# Side-chain replacements in a minibinder against a ubiquitin-like protease domain

The target is a ubiquitin-like protease family profile domain-containing protein from Endopterygota, possibly a single domain of it: MAKTSIVLSYHSILLHQSDIQLLTGPHWLNDTIISFYFEYLEENVFKNAKELLFVSPEVTQCIKMVREDEIGTFLEPLGVSKKQFVFFALNDNDTPDMAGGSHWSLLVYSKPERCFFHLDSSYVSNHKPAWELASHLIPYLSKDTINFVTKECLQQSNGYDCGVHVICNAERLAECAHHTGQIANCDMHEQINPSYKRAQILNIIDSLSGSD

The starting binder has 72 residues: RRISLRDIIEKLSDEDARLLKRLVRGEPDDEEEIIRRFLRKFSLEEKYFLYLILRKFSRPGRKSLLELLRRR

Here is the predicted structure of the unmutated complex.
Amino acid sequence: MAKTSIVLSYHSILLHQSDIQLLTGPHWLNDTIISFYFEYLEENVFKNAKELLFVSPEVTQCIKMVREDEIGTFLEPLGVSKKQFVFFALNDNDTPDMAGGSHWSLLVYSKPERCFFHLDSSYVSNHKPAWELASHLIPYLSKDTINFVTKECLQQSNGYDCGVHVICNAERLAECAHHTGQIANCDMHEQINPSYKRAQILNIIDSLSGSD
Amino acid sequence: RRISLRDIIEKLSDEDARLLKRLVRGEPDDEEEIIRRFLRKFSLEEKYFLYLILRKFSRPGRKSLLELLRRR
């Protein structure tokens, strides 16, 4: 699919009409849409929550690919040493063929809880890559023993909404982290309506675009 | 298998670095063949890594390089 016109330039994110179209139908969200929403969380919704860091899917993939001693090249400029909660959007694509992976999940590092939490809306589909990424990050992030916990979350009802679940789960956990200082006991029972969330994201993009 | 940023940097000639700098700035793309010759130095994994870097951090106007990396 050829790219279409630019719809929005938002901080480091450039959205084209072809990206926007993924929101309007039964489509997987791509890394660009997830990256946009993470930037929106950081720069708008949680702009005053300095303890939260949202790592874009692209940077997360780069971290997965580099040697342990080069992780800092990506995280230090983001100020990770001053953060308490670090959110990673994780795709199951380990191959270099440039084809997108089939499944998104959320991995969250909580410094105060000494724990990685993995939230996967398709049971344990991303357990292996999530555990591998956490294991890769732990020596860089901490001298302490860090636990890895699968956290219960709402399961997707179709094959393409995993990215919407990542976005919703990240926002909910960020609220918990900011208000209570922990995420282990965050209530994840609230229903997610993927169609409504997709429409909400479109409204956010439209509002940020203004008279464009 | 992990990639090494140091190894990628060591593969760059002065000419390669100038090409990369122009492409990152969003200057008009060079001929597709010149870009393909540059990319021949890198493994498939390194190309994918470059694609992610350039997509996330490059200015608008980098379309030709991204399209060539995407087709890999």

The site is a hydrophobic patch formed by target Val59, Cys62, Met65, Val66 and Phe74, bordered by acidic Asp31, Glu58 and Glu70. The binder lays its fourth helix across the patch, while its N-terminal loop pairs with the backbone of target Met65 and Arg67.

All structures and effects on binding are a prediction model's presumably reasonable guesses, not measurements. Each variant is built on and compared with the baseline, the best design so far. Residues belong to the binder unless labelled as the target's.

## Leu5Asn/Lys56Tyr

Leu5 rests against target Glu70, Thr73 and Phe74, while Lys56 hydrogen-bonds to target Ser35 and touches its Glu58 and Val59. Predicted affinity decreases sharply, so the starting design remains the baseline. The variant has no reliable docking position, perhaps because it gives up both a hydrophobic contact and a positive charge near acidic residues.

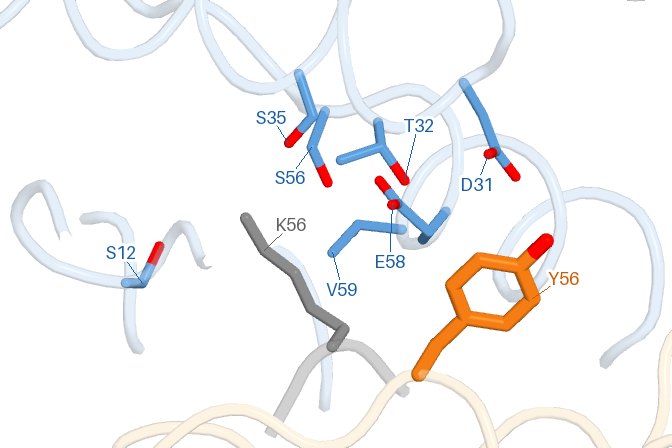
Lys56Tyr overlaid on the earlier pose, with the old side chain gray, the new one orange, and target residues including Ser35, Glu58 and Val59 blue. In every panel, a dashed line is a polar contact in that particular model; only those that persist from model to model count as bonds in the text.

## Leu44Ile/Leu69Trp

Leu44 touches target Pro96, and Leu69 has no steady partner. The pair is computed to be unfavorable and is dropped. Ile44 keeps the proline contact, Trp69 reaches target Thr73, and Arg59 and Arg62 gain hydrogen bonds to the target backbone. These added contacts do not explain the decline.

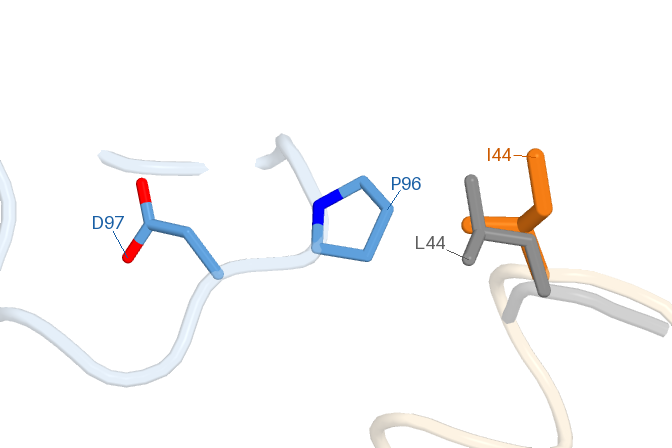
Leu44Ile beside target Pro96 and Asp97.

## Arg2Pro/Gly61Gln

Arg2 hydrogen-bonds to the target's His136 and Lys64 backbone and lies against its Val66 and Arg67. Gly61 makes no lasting contact. This variant is superior by the score and becomes the baseline.

Pro2 retains only the contact with target Arg67, and binder Gln61 grazes target Val59. New hydrogen bonds join Ser4 to target Glu70 and Lys56 to target Thr32. Proline may stiffen the loop and relieve repulsion from target Arg67, although either replacement could be responsible.

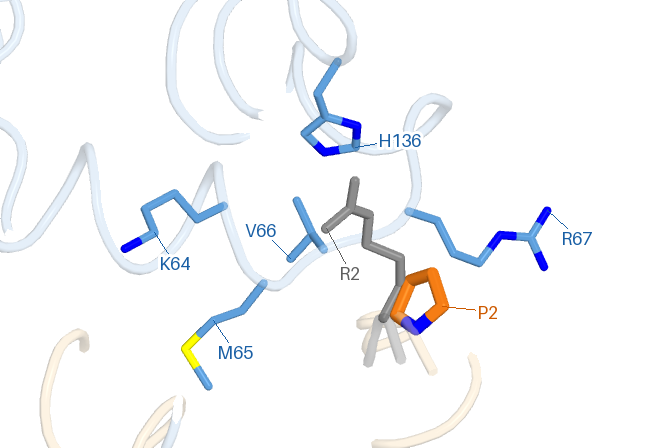
Arg2Pro near target Lys64, Val66, Arg67 and His136.

## Glu45Tyr/Leu52Phe

Glu45 contacts target Pro96, and Leu52 sits against target Gln61 and Cys62. The combination is computed to be strongly unfavorable and is discarded. No dependable complex emerges; a rigid ring may be too bulky for the space that leucine fills.

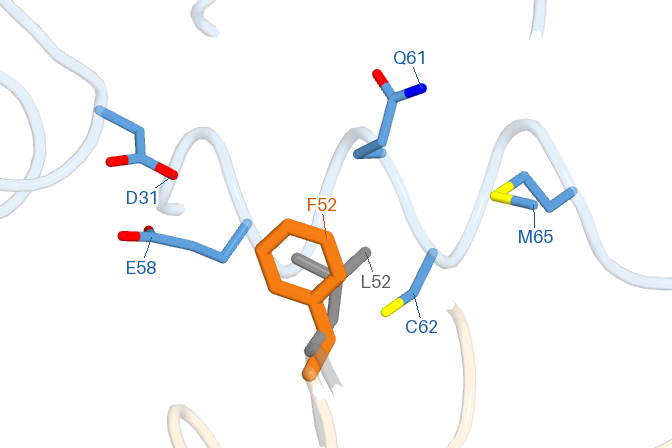
Leu52Phe among target Glu58, Gln61, Cys62 and Met65.

## Leu44Ile/Phe57Ala

In this baseline, Leu44 touches target Pro96 and Asp97, while Phe57 covers target Glu58, Val59, Cys62 and Phe74. Predicted affinity falls steeply, and the baseline stands. The binder's placement becomes uncertain. Since Ile44 allowed docking earlier, suspicion falls mainly on alanine, whose methyl group cannot cover the same hydrophobic surface as a ring.

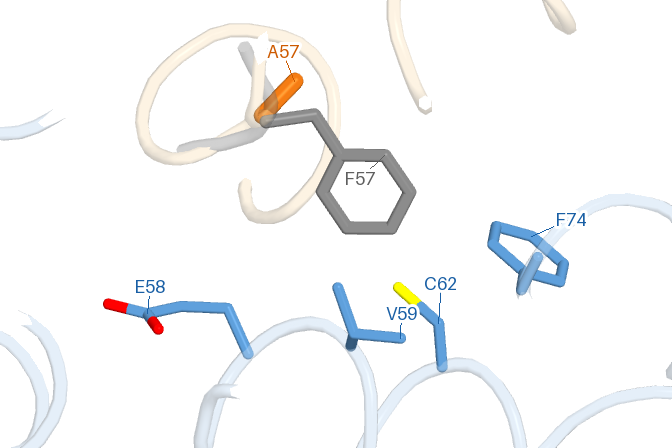
Phe57Ala facing target Glu58, Val59, Cys62 and Phe74.

## Phe49Ile/Leu52Tyr

Phe49 nestles among target Cys62, Met65, Val66 and Phe74, and Leu52 meets target Gln61 and Cys62. Far inferior by the score, this variant is set aside. It lacks a convincing binding mode, possibly because shrinking one side chain and enlarging another a turn away spoils the helix's fit.

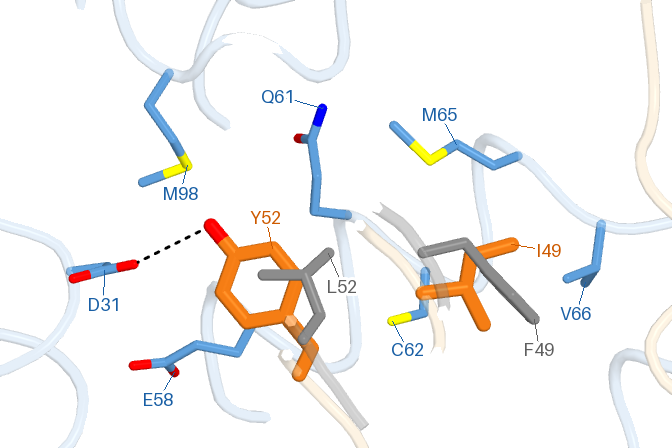
Phe49Ile/Leu52Tyr with target Gln61, Cys62, Met65 and Val66.

## Pro2Gly/Ile53Tyr

Pro2 leans on target Arg67, and Ile53 on target Phe74. A large decrease in predicted affinity leaves the baseline unchanged. The new contacts cannot be assigned reliably. Glycine may loosen the loop, or tyrosine may crowd the hydrophobic patch.

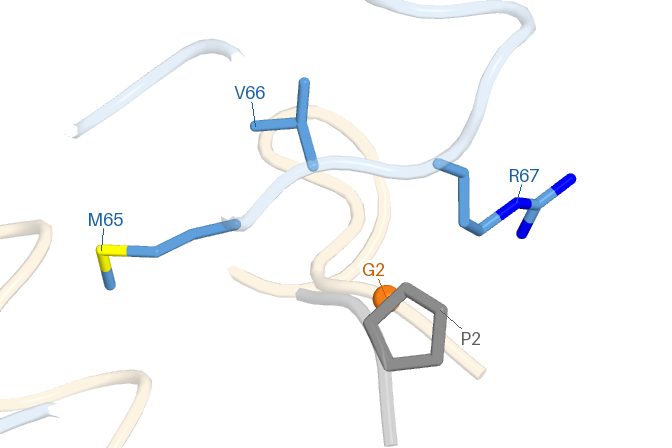
Pro2Gly alongside target Met65, Val66 and Arg67.

## Ile3Met/Phe49Tyr

Ile3 touches target Met65 and pairs with the target backbone there and at Arg67. Phe49 occupies the hydrophobic patch. The replacements are computed to be highly unfavorable, and neither is kept. With no trustworthy arrangement to inspect, one possible cause is burial of the tyrosine hydroxyl without a hydrogen-bond partner.

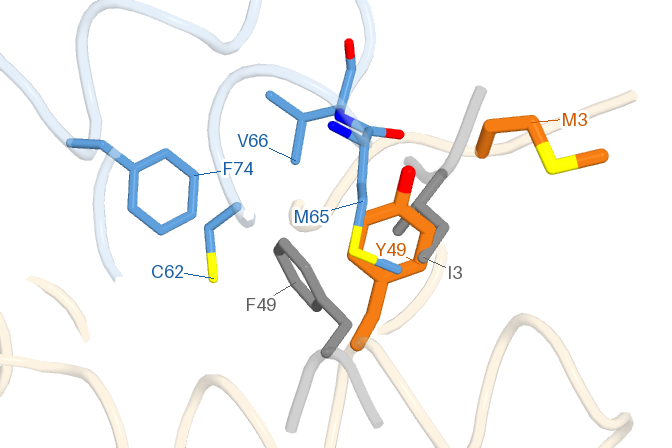
Ile3Met/Phe49Tyr overlaid on the earlier pose, with target Cys62, Met65, Val66 and Phe74.

## Ser4Asp/Leu52Tyr

Ser4 touches target Arg67 and hydrogen-bonds to target Glu70, while Leu52 contacts target Gln61 and Cys62. Predicted affinity decreases greatly, so the pair is dropped. Docking is unresolved. Aspartate could repel the glutamate, and an aromatic ring at position 52 is again suspect.

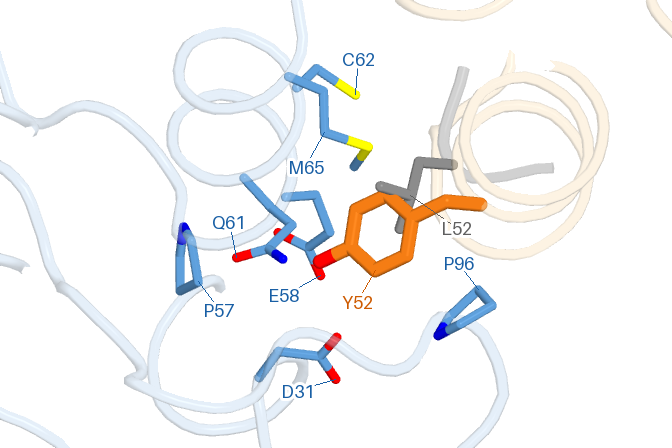
Leu52Tyr near target Glu58, Gln61, Cys62 and Met65.

## Leu5Lys/Phe57Tyr

The Leu5 backbone hydrogen-bonds to target Glu70, and Phe57 spans target Glu58, Val59, Cys62 and Phe74. By the score, the variant is much inferior and is not retained. It finds no well-defined position. Lysine could preserve a backbone bond, so the lost leucine side chain or the added hydroxyl seems the likelier problem.

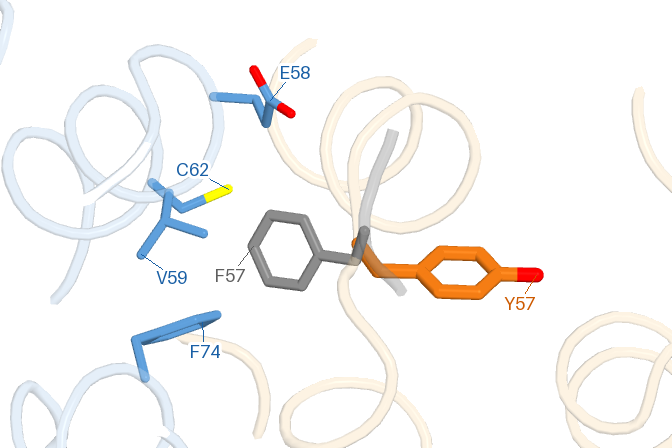
Phe57Tyr overlaid on the earlier pose, with target Glu58, Val59, Cys62 and Phe74.

## Phe57Tyr/Ser64Glu

Phe57 lies on the hydrophobic patch, and Ser64 hydrogen-bonds to the backbone of target Thr73. This pairing is computed to be very unfavorable, and the baseline holds. No reliable interface forms. Glutamate cannot donate a hydrogen bond as serine's hydroxyl can. Tyr57 is common to this loss and the previous one, which implicates it without isolating it.

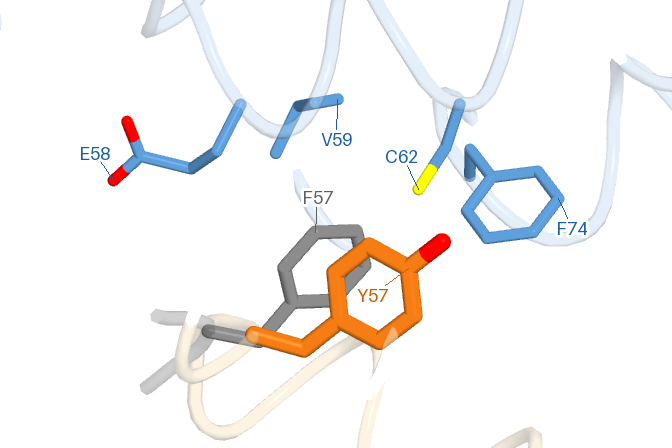
Phe57Tyr from this variant, superimposed on the earlier pose beside target Glu58, Val59, Cys62 and Phe74.

## Arg55Lys/Leu65Ile

Neither Arg55 nor Leu65 has a steady target contact in the baseline, although Arg55 formed salt bridges with target Asp31 and Glu58 at the start. Predicted affinity increases greatly, and both replacements enter the baseline.

Lys55 lies near target Lys3, a like charge, Ile65 just brushes target Thr73, and binder Gln61 settles against target Val59. These modest changes do not explain so large a gain, and neither replacement can be credited alone.

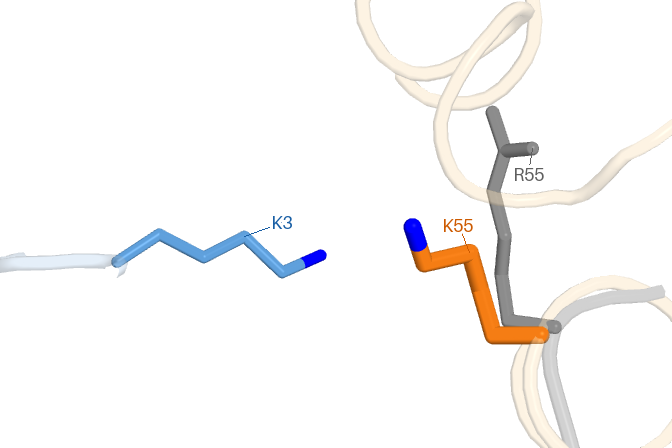
Arg55Lys near target Lys3.

## Lys56Arg/Leu68Arg

Lys56 forms a salt bridge with target Asp31, hydrogen-bonds to its Thr32 and touches its Glu58. Leu68 skims target Thr73. The result is far inferior by the score and is discarded. Its binding geometry is uncertain. Arginine's broad guanidinium group may not fit where lysine does, or a charge at position 68 may disturb the binder's own packing.

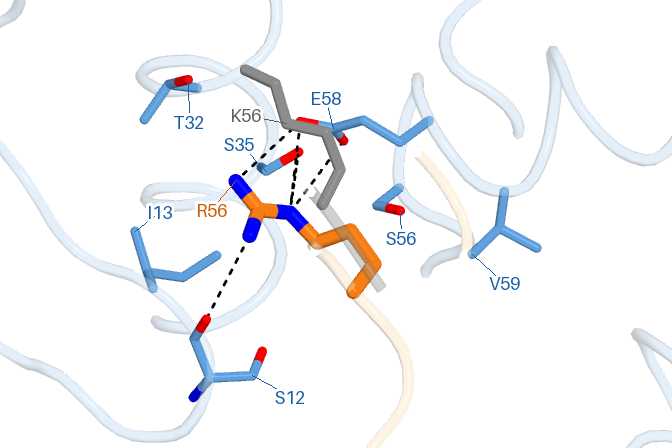
Lys56Arg among target Thr32, Ser35, Glu58 and Val59.

## Leu5Pro/Arg6Asn

Leu5 and Arg6 both hydrogen-bond through their backbones to target Glu70, and Arg6 adds a salt bridge to it. Predicted affinity drops sharply, leaving the baseline in place. The complex cannot be modelled with confidence. Proline has no amide hydrogen and asparagine has no charge, so both could undo the interactions with that glutamate.

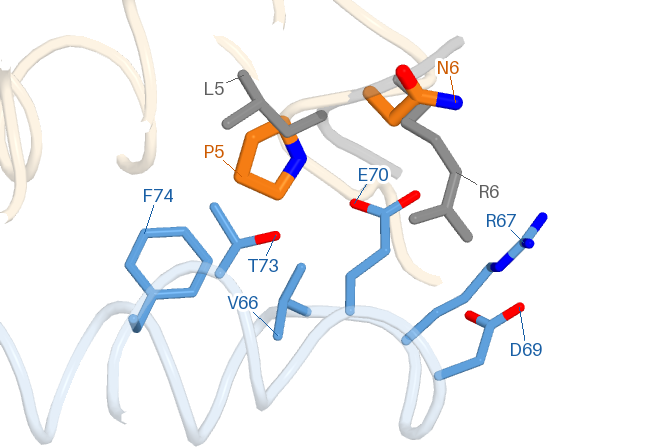
Leu5Pro/Arg6Asn overlaid on the earlier pose, with target Arg67, Glu70, Thr73 and Phe74.

## Ser4Gly/Leu52Ile

Ser4 engages target Arg67 and Glu70, and Leu52 rests on target Gln61 and Cys62. The change is computed to be strongly unfavorable and is not carried forward.

The binder still docks, but Gly4 loses the hydrogen bond to target Glu70. Ile52 keeps leucine's partners and adds target Glu58, while Asp7 gains a salt bridge to target Arg67. The lost bond, a looser loop or isoleucine's lower helix propensity may outweigh such gains.

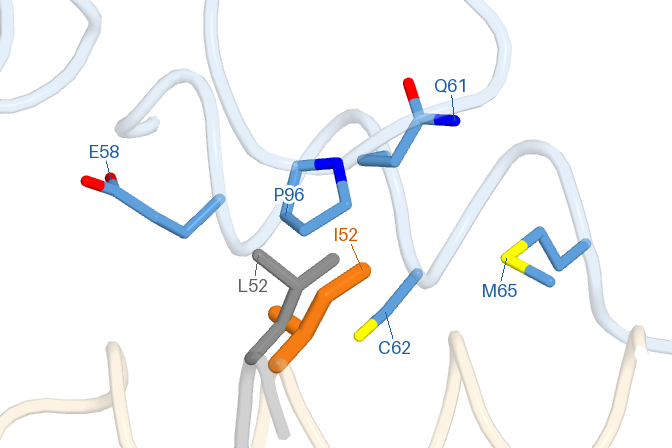
Leu52Ile against target Glu58, Gln61 and Cys62.

## Ile3Phe/Glu32Leu

Ile3 lies against target Met65 within the paired loop, and Glu32 makes glancing contact with target Lys3. Predicted affinity decreases steeply, and neither replacement is kept. No clear docking mode remains. A larger ring might pry the paired backbones apart, though losing the negative charge may also matter.

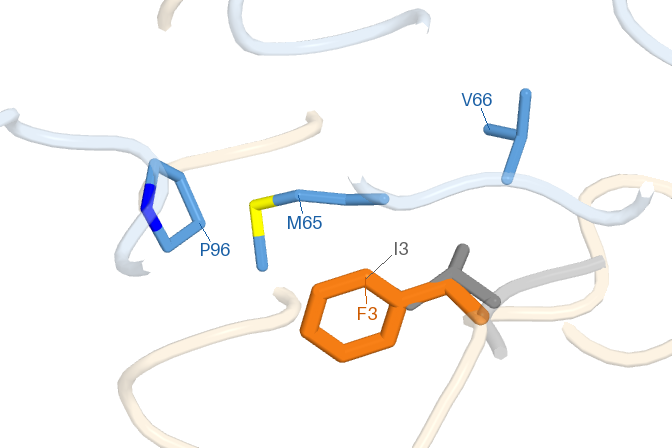
Ile3Phe beside target Met65, Val66 and Pro96.

## The final design and what the target wants

The best design carries Arg2Pro/Arg55Lys/Gly61Gln/Leu65Ile. It is far superior to the start by the score, and its interface is predicted with confidence.

Its sequence is: RPISLRDIIEKLSDEDARLLKRLVRGEPDDEEEIIRRFLRKFSLEEKYFLYLILKKFSRPQRKSILELLRRR

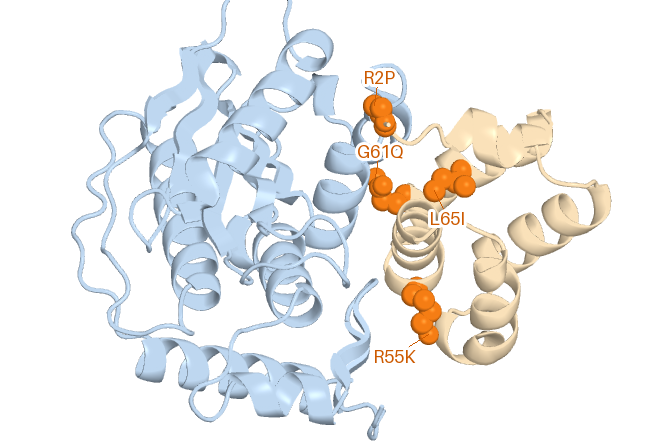
The final complex, with the target pale blue, the binder pale orange and the side chains that differ from the start as orange spheres.

Because replacements came in pairs, preferences at single positions are inferences. The predictions favor a closely fitted hydrophobic center, with Phe49, Leu52 and Phe57 over the patch around target Cys62, and Tyr48 alongside on target Met65 and Pro96.

Around that center, they favor specific polar contacts. Ile3 pairs with the target backbone, and target Glu70 is held by the small polar Ser4, the backbone at positions 5 and 6, and the positive Arg6. Lys56 meets target Asp31 and Thr32, while Ser64 and binder Gln61 hydrogen-bond to the target backbone at Thr73 and Phe74, respectively.

The predictions disfavor variants with tyrosine or smaller residues at binder positions 49 and 57, aromatic or beta-branched residues at 52, or the tested replacements at 3 through 6 and 56. They favor keeping these anchors intact and making changes at the rim of the interface.